Q: Which surface of the target does the binder cover?

A: The binder, a nanobody, covers a partly acidic helix, the loop after it and neighbouring strands of a DUF4258 domain-containing protein from the DPANN group. All structures and binding outcomes here are computational estimates, not measurements.

Q: The target sequence is: MIELKIEFSKHAKQRMIEREIKFEYIQETIEFPGYTIKNNGKTEAHKNIGNKNLKVVYINEHNFINVVTVIWK

The starting nanobody is: EVQLVESGGGLVQPGGSLTLSCAASGSSLSPYIDAWYRQAPGKKRELVAGISLGGRIYYADSVKGRFTISRDNAKNSVYLQMNSLRAEDTAVYYCAVLSISNLGDLHWGQGTLVTVSS

Structure prediction before any mutation:
């Protein structure tokens, strides 16, 4: 069974706790974005969740996704 | 190179049903993430339903219990069964796929219009 592997930088983990951003929202935003922007080797995925917009910044690695930061907009 | 062709749209009365189909050619639908999006006039395109690589299914809250997404890998097709349709479901519905090798690059079909009106 193929699964998308998502790992988090230290910075991203801290933001998840501070901002109460659930892993499920991050996974949804990466897998089912509203739209994406590519910038300097990073991808910004944006998705409306409830009445807020989640921005997930990540880097595609060989075998996994490395989440650099997460923010409510 | 993947080509997506949606079909099944049309005019239907409130409470009615439609089945949308998305046929892919030029590649297998697996290992793609598959989704249906829609865009109503004057609104941004929004996610309706999706199937992850591992088969996890997602629905927007507005369609839960009314819509069912399914995937038939043998036919390279994705379906959206829409029941109990409402006027607010009126939109152009798009099939989209996302390859794991190019996460962030969505591939879109041409769209199929669904109109829910008395």
């Amino acid at each position: 069974m193929i699964e998308l592997k998502i790992e988090f930088s230290k910075h991203a983990k801290q933001r998840m706790i501070e901002r109460e951003i659930k892993f499920e929202y991050i996974q949804e935003t990466i897998e089912f974005p509203g739209y994406t922007i590519k910038n300097n080797g990073k991808t910004e995925a944006h998705k409306n969740i409830g009445n807020k917009n989640l921005k997930v910044v990540y880097i595609n690695e060989h075998n996994f996704i490395n989440v650099v930061t997460v923010i409510w907009k | 190179e993947v080509q997506l062709v949606e079909s099944g749209g049309g005019l239907v009365q409130p409470g009615g049903s439609l089945t949308l189909s998305c046929a892919a050619s030029g590649s297998s639908l697996s290992p793609y993430i598959d989704a249906w999006y829609r865009q109503a006039p004057g609104k941004k395109r929004e996610l309706v339903a999706g199937i992850s690589l591992g088969g996890r299914i997602y629905y927007a809250d507005s369609v839960k219990g009314r819509f069912t997404i399914s995937r038939d890998n043998a036919k390279n097709s994705v379906y959206l069964q829409m029941n109990s349709l409402r006027a607010e479901d009126t939109a152009v519905y798009y099939c989209a796929v996302l390859s794991i090798s190019n996460l962030g690059d969505l591939h879109w079909g041409q769209g199929t219009l669904v109109t829910v009106s008395s």

How are the candidates compared?

A: Each is made from the best design so far, the template, and judged against it. Substitutions are always in the binder, and numbering is sequential along each chain, not an antibody scheme.

Q: In CDR3, L103 rests against target L4, Y58 and I65. What does L103I do?

A: It is predicted to be neutral, so the template stays. Isoleucine keeps those contacts and adds a backbone hydrogen bond to target N60. This hydrophobic patch seems to accept either isomer.

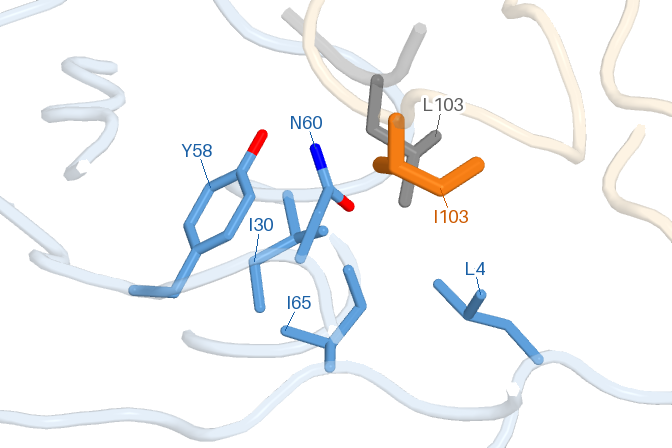
L103I beside target L4, Y58, N60 and I65, with the old side chain gray, the new one orange and target residues blue. Dashes in these pictures mark polar contacts in a single prediction; the text counts only contacts that most of the models share.

Q: What about S52M, where the CDR2 serine grazes target E31 and F32?

A: This candidate is predicted to bind worse. It has no reliable pose, but methionine may be too long for the space.

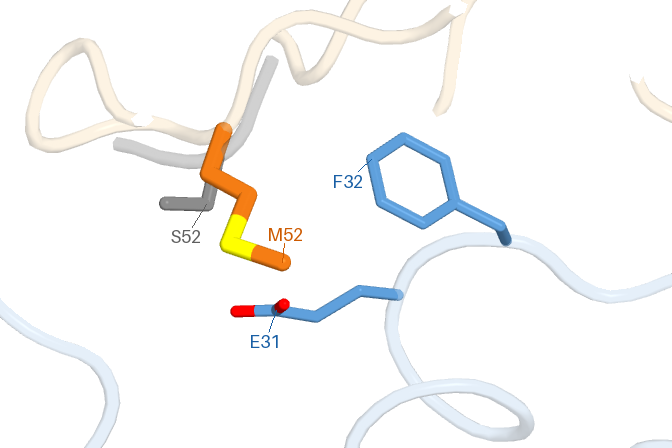
S52M near target E31 and F32.

Q: Also in CDR2, I51 brushes target F32, and L53 target I2. How do I51Y and L53D fare together?

A: They are predicted to be strongly deleterious, and the binder's placement is uncertain. Tyrosine's bulk or a negative charge near an acidic surface could be responsible.

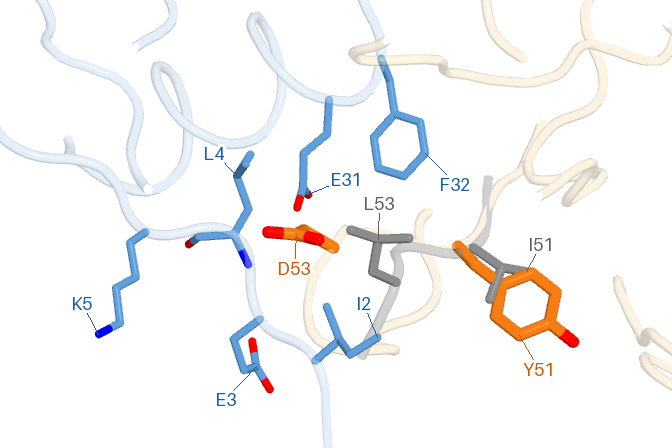
I51Y and L53D overlaid on the template's pose, with target I2, E3, E31 and F32.

Q: And G50F with L98F? G50 in CDR2 just reaches target F32, while L98 in CDR3 lies against target E31.

A: The pair is predicted to bind far worse. No dependable pose emerges; two added rings might crowd the interface, though neither can be singled out.

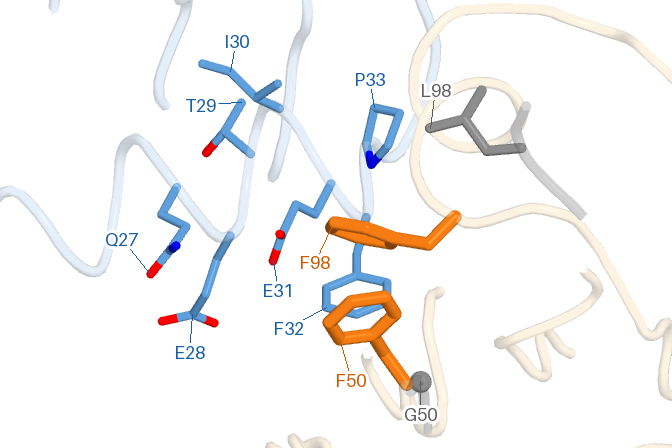
G50F and L98F overlaid on the template's pose, with target E31, F32 and P33.

Q: G54 in CDR2 has little contact with target I2 and E3. What happens with G54V?

A: It is predicted to be beneficial and enters the template. Valine packs against target M1 and E3, probably supplying a surface for the target's N-terminus that glycine lacks. Binder L103 also gains a backbone hydrogen bond to target N60.

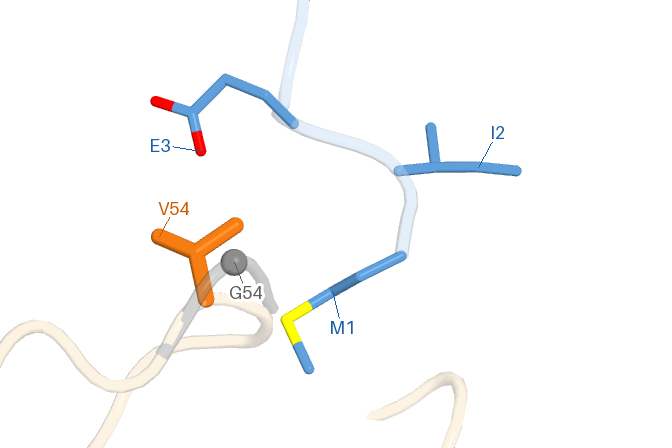
G54V beside target M1, I2 and E3.

Q: R56 in CDR2 now forms salt bridges with target E3 and E31. What about R56N?

A: Binding is predicted to be far worse. Asparagine holds no stable contact, and binder Y58 loses its hold on target K47. A short, neutral side chain presumably cannot replace arginine between two carboxylates.

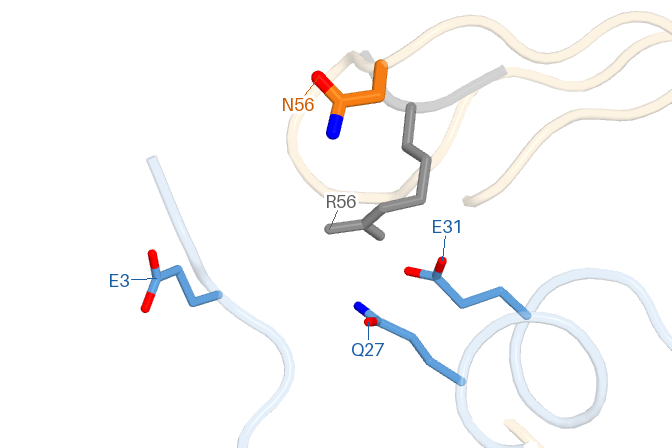
R56N with target E3, Q27 and E31.

Q: Binder Y58, in CDR2, contacts target E28 and F32 and hydrogen-bonds to K47; D105, in CDR3, pairs with target K38. How does Y58V with D105S do?

A: The combination is predicted to be deleterious. Valine retains only target F32, and serine exchanges the salt bridge for a hydrogen bond. Either loss could matter, despite some new contacts elsewhere.

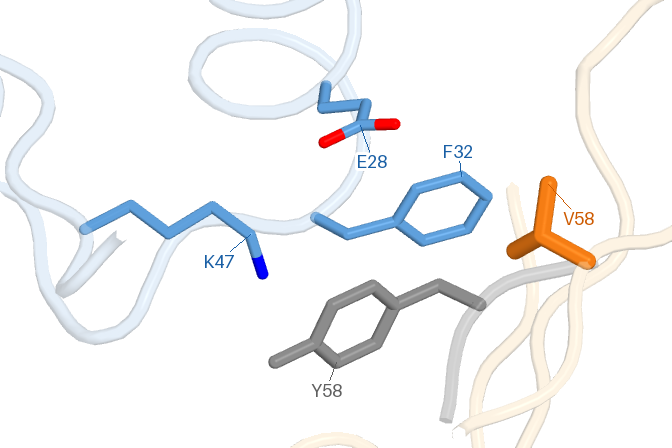
Y58V with target E28, F32 and K47.

Q: What of R56S with G104F? The arginine bridges target E3 and E31, and the CDR3 glycine's backbone bonds to target T36 and Y58.

A: This candidate is predicted to bind much worse, without a trustworthy pose. Losing arginine may be enough, so the cost of phenylalanine is unclear.

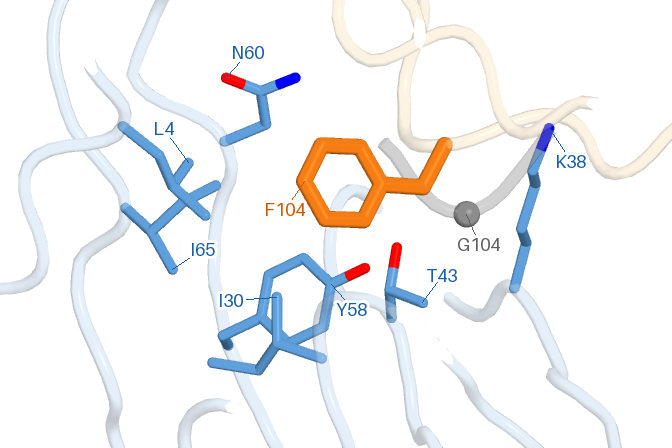
G104F among target K38, T43, Y58 and N60.

Q: Suppose L53T accompanies L103I. L53 skims target M1 and I2, while L103 sits on target L4, Y58 and I65.

A: Together they are predicted to bind better, and both join V54 in the template. Threonine hydrogen-bonds to the backbone of target I2. Isoleucine trades target L4 for I30 and adds a backbone bond to target Y58. Since L103I alone looks neutral, threonine's hydroxyl is a plausible contributor, but this candidate does not isolate it.

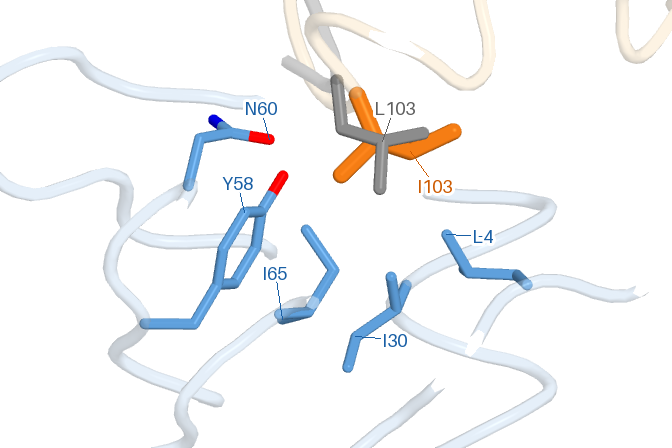
L103I among target L4, I30, Y58, N60 and I65.

Q: Binder Y58 now lies against target E28, F32 and K47, without its hydrogen bond. L106 in CDR3 hardly reaches target P33 and T36. What do Y58R and L106I give?

A: A deleterious effect is predicted. Arginine makes a salt bridge with target E28 but leaves K47, while isoleucine stays peripheral. The charge pair may not make up for the aromatic ring.

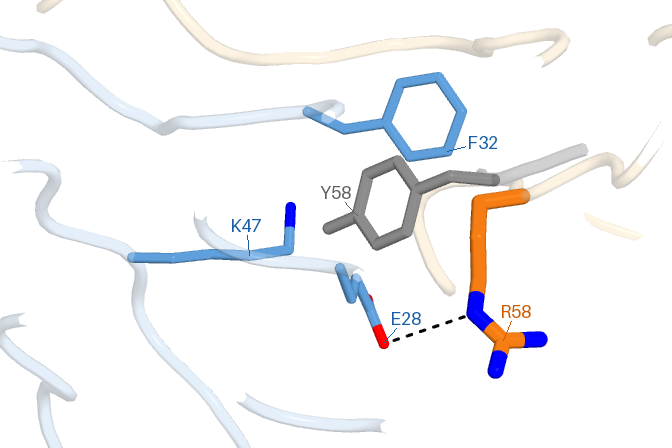
Y58R beside target E28, F32 and K47.

Q: R56 touches target Q27 as well as bridging E3 and E31. How does R56K compare?

A: It is predicted to be strongly deleterious. Lysine keeps the charge yet finds no lasting contact, suggesting that the site needs arginine's reach and its broad, hydrogen-bonding guanidinium group.

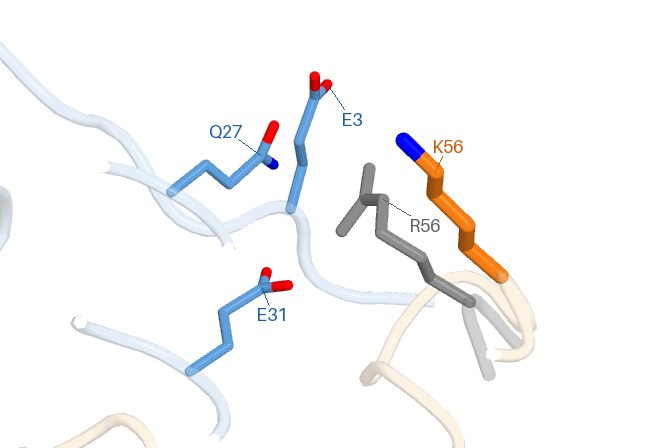
R56K with target E3, Q27 and E31.

Q: And Y58R alone, replacing the tyrosine on target E28, F32 and K47?

A: That is predicted to bind far worse. Again the salt bridge to target E28 forms and the K47 contact goes. Tyrosine probably fits better against target F32 and K47. The contacts do not explain the milder loss alongside L106I.

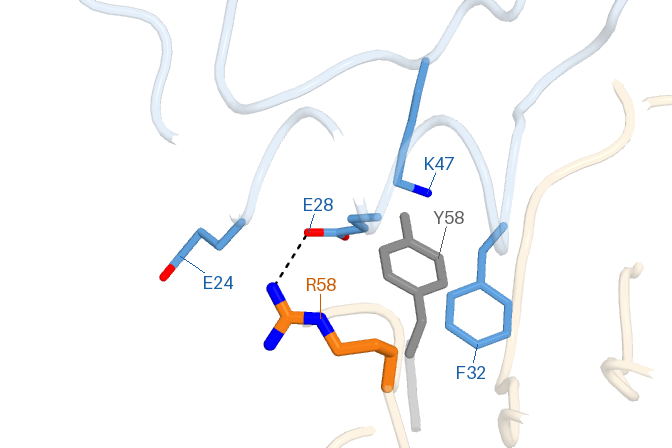
Y58R with target E24, E28, F32 and K47.

Q: What if Y58Q replaces that same tyrosine, together with D105Q, where the aspartate now only brushes target K38?

A: The pair is predicted to be deleterious. Q58 hydrogen-bonds to target E28 and K47, and Q105 to target K38. These bonds apparently cannot offset losing the ring, the charge or both.

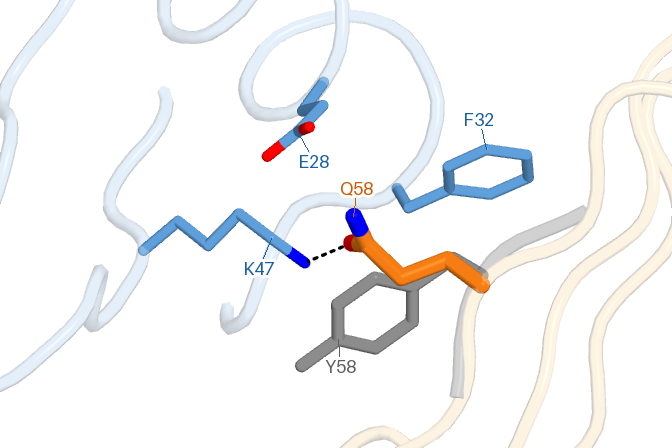
Y58Q beside target E28, F32 and K47.

Q: V54G and I103L restore two starting residues. V54 contacts target M1 and E3, and I103 target I30, Y58 and I65. What follows?

A: Worse binding is predicted. Glycine gives up the N-terminal packing, whereas leucine still occupies its patch and keeps the backbone bonds. Given the single substitutions earlier, losing valine is the likelier cause.

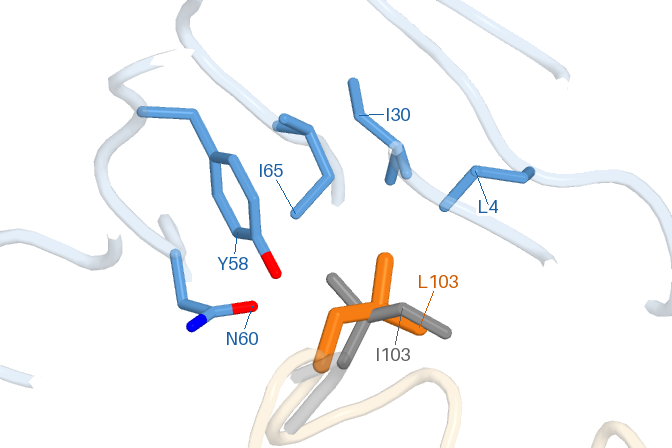
I103L among target L4, I30, Y58, N60 and I65.

Q: D34 in CDR1 scarcely meets target F32, and L98 now leans on target P33. What about D34A with L98T?

A: This candidate is predicted to bind better and becomes the template. The contacts do not show why: alanine remains marginal and threonine has no consistent partner. Removing a negative charge near an acidic surface might help, but the two effects cannot be separated.

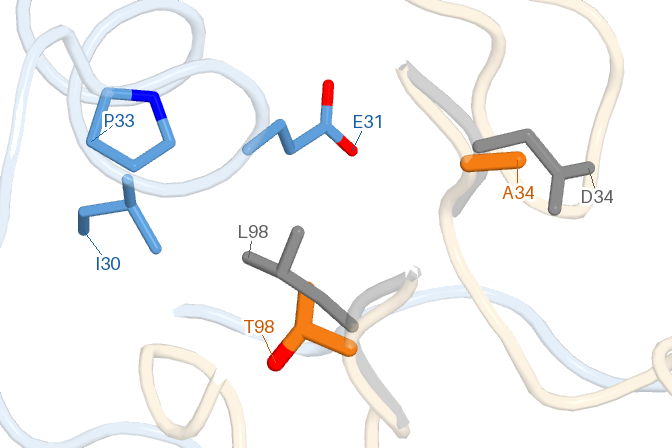
D34A and L98T near target I30, E31 and P33.

Q: I103 now contacts target L4, I30, E31, Y58 and I65, while L106 grazes target T36. How do I103L and L106V fare?

A: They are predicted to be neutral and are not carried forward. Leucine keeps most of the packing, and valine makes no regular contact. Position 103 again appears to accept either isomer, while 106 seems to contribute little directly.

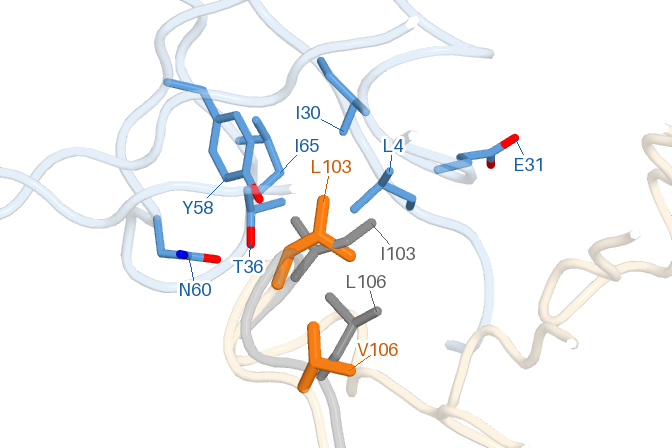
I103L and L106V with target L4, I30, T36, Y58 and I65.

Q: P31 in CDR1 lightly touches target I2, and I100 in CDR3 packs against it. What do P31L and I100V change?

A: Predicted binding is about the same, so the template stands. Leucine stays at the fringe and valine still reaches target I2, which probably explains the tolerance.

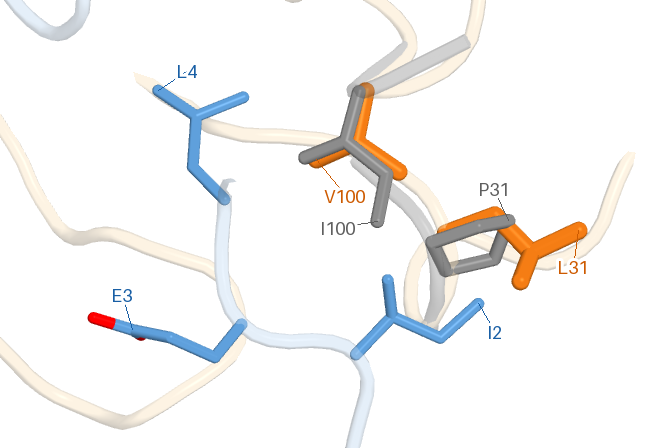
P31L and I100V near target I2, E3 and L4.

Q: I33 in CDR1 rests on target E31 and F32, and binder Y58 on target E28, F32 and K47. What about I33K with Y58E?

A: The pair is predicted to be highly deleterious, with no settled pose. Both put charges beside target F32, and glutamate may also repel target E28, but their shares are unknown.

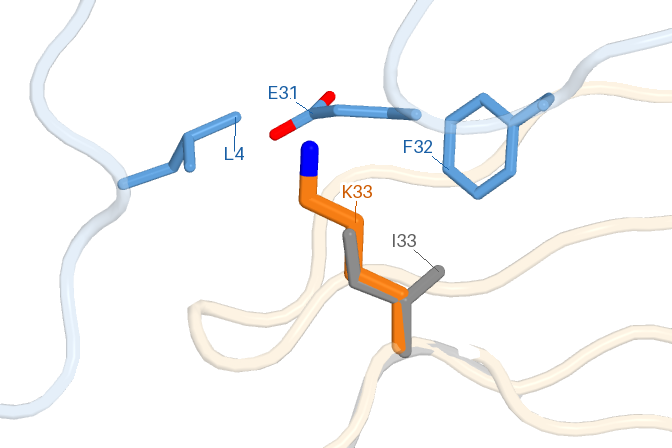
I33K overlaid on the template's pose, with target L4, E31 and F32.

Q: T53 packs against target I2 and bonds to its backbone. How does T53M do with Y58R, at the tyrosine covering target E28, F32 and K47?

A: This candidate is predicted to bind worse. Methionine keeps the packing but loses the hydrogen bond, and binder V54 loses target E3. Arginine again pairs with target E28 and leaves K47. Because Y58R is unfavorable alone, methionine's effect is uncertain.

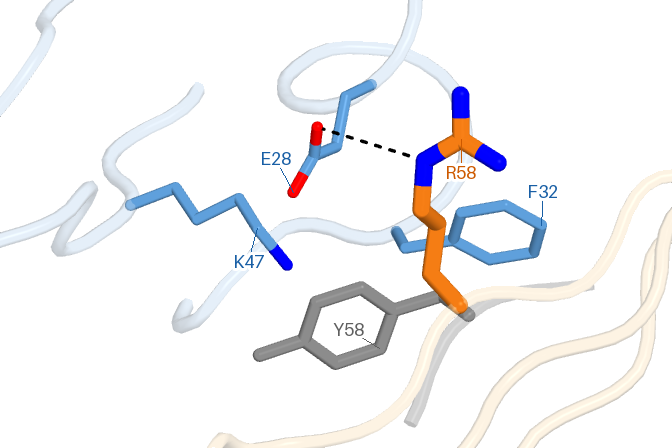
Y58R against target E28, F32 and K47.

Q: Which design ranks highest overall?

A: The template carrying D34A, L53T, G54V, L98T and L103I, which has a confidently modelled interface and is predicted to bind far better than the start. Its sequence is: EVQLVESGGGLVQPGGSLTLSCAASGSSLSPYIAAWYRQAPGKKRELVAGISTVGRIYYADSVKGRFTISRDNAKNSVYLQMNSLRAEDTAVYYCAVTSISNIGDLHWGQGTLVTVSS

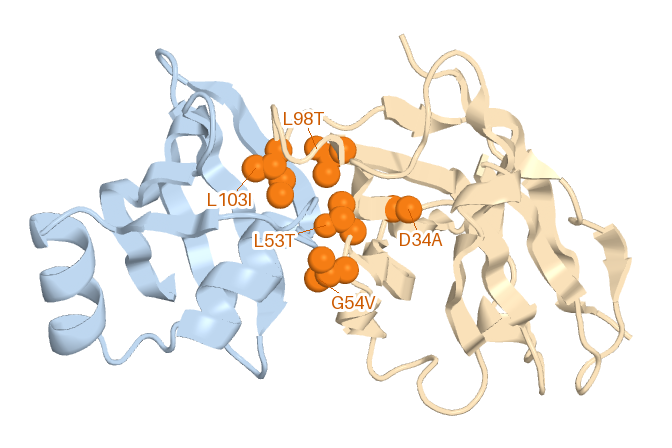
The final complex, with the target pale blue, the binder pale orange and side chains that differ from the start as orange spheres.

Q: What does this target want from a binder?

A: The predictions favor arginine at binder position 56, facing target E31, and tyrosine at 58, which surrounds target F32 together with binder I33 and L47. Toward the target's N-terminus, they favor valine at 54 and, less certainly, a hydrogen-bonding threonine at 53. Alanine at 34 and threonine at 98 are favored as a pair.

In CDR3, either isoleucine or leucine at 103 suits the hydrophobic patch around target Y58 and I65, while G104 bonds to target T36 and D105 pairs with target K38. The predictions argue against replacing R56, even with lysine, or trading binder Y58's ring for polar contacts. They also disfavor extra bulk at 52 and, from paired substitutions only, new rings or charges around target F32.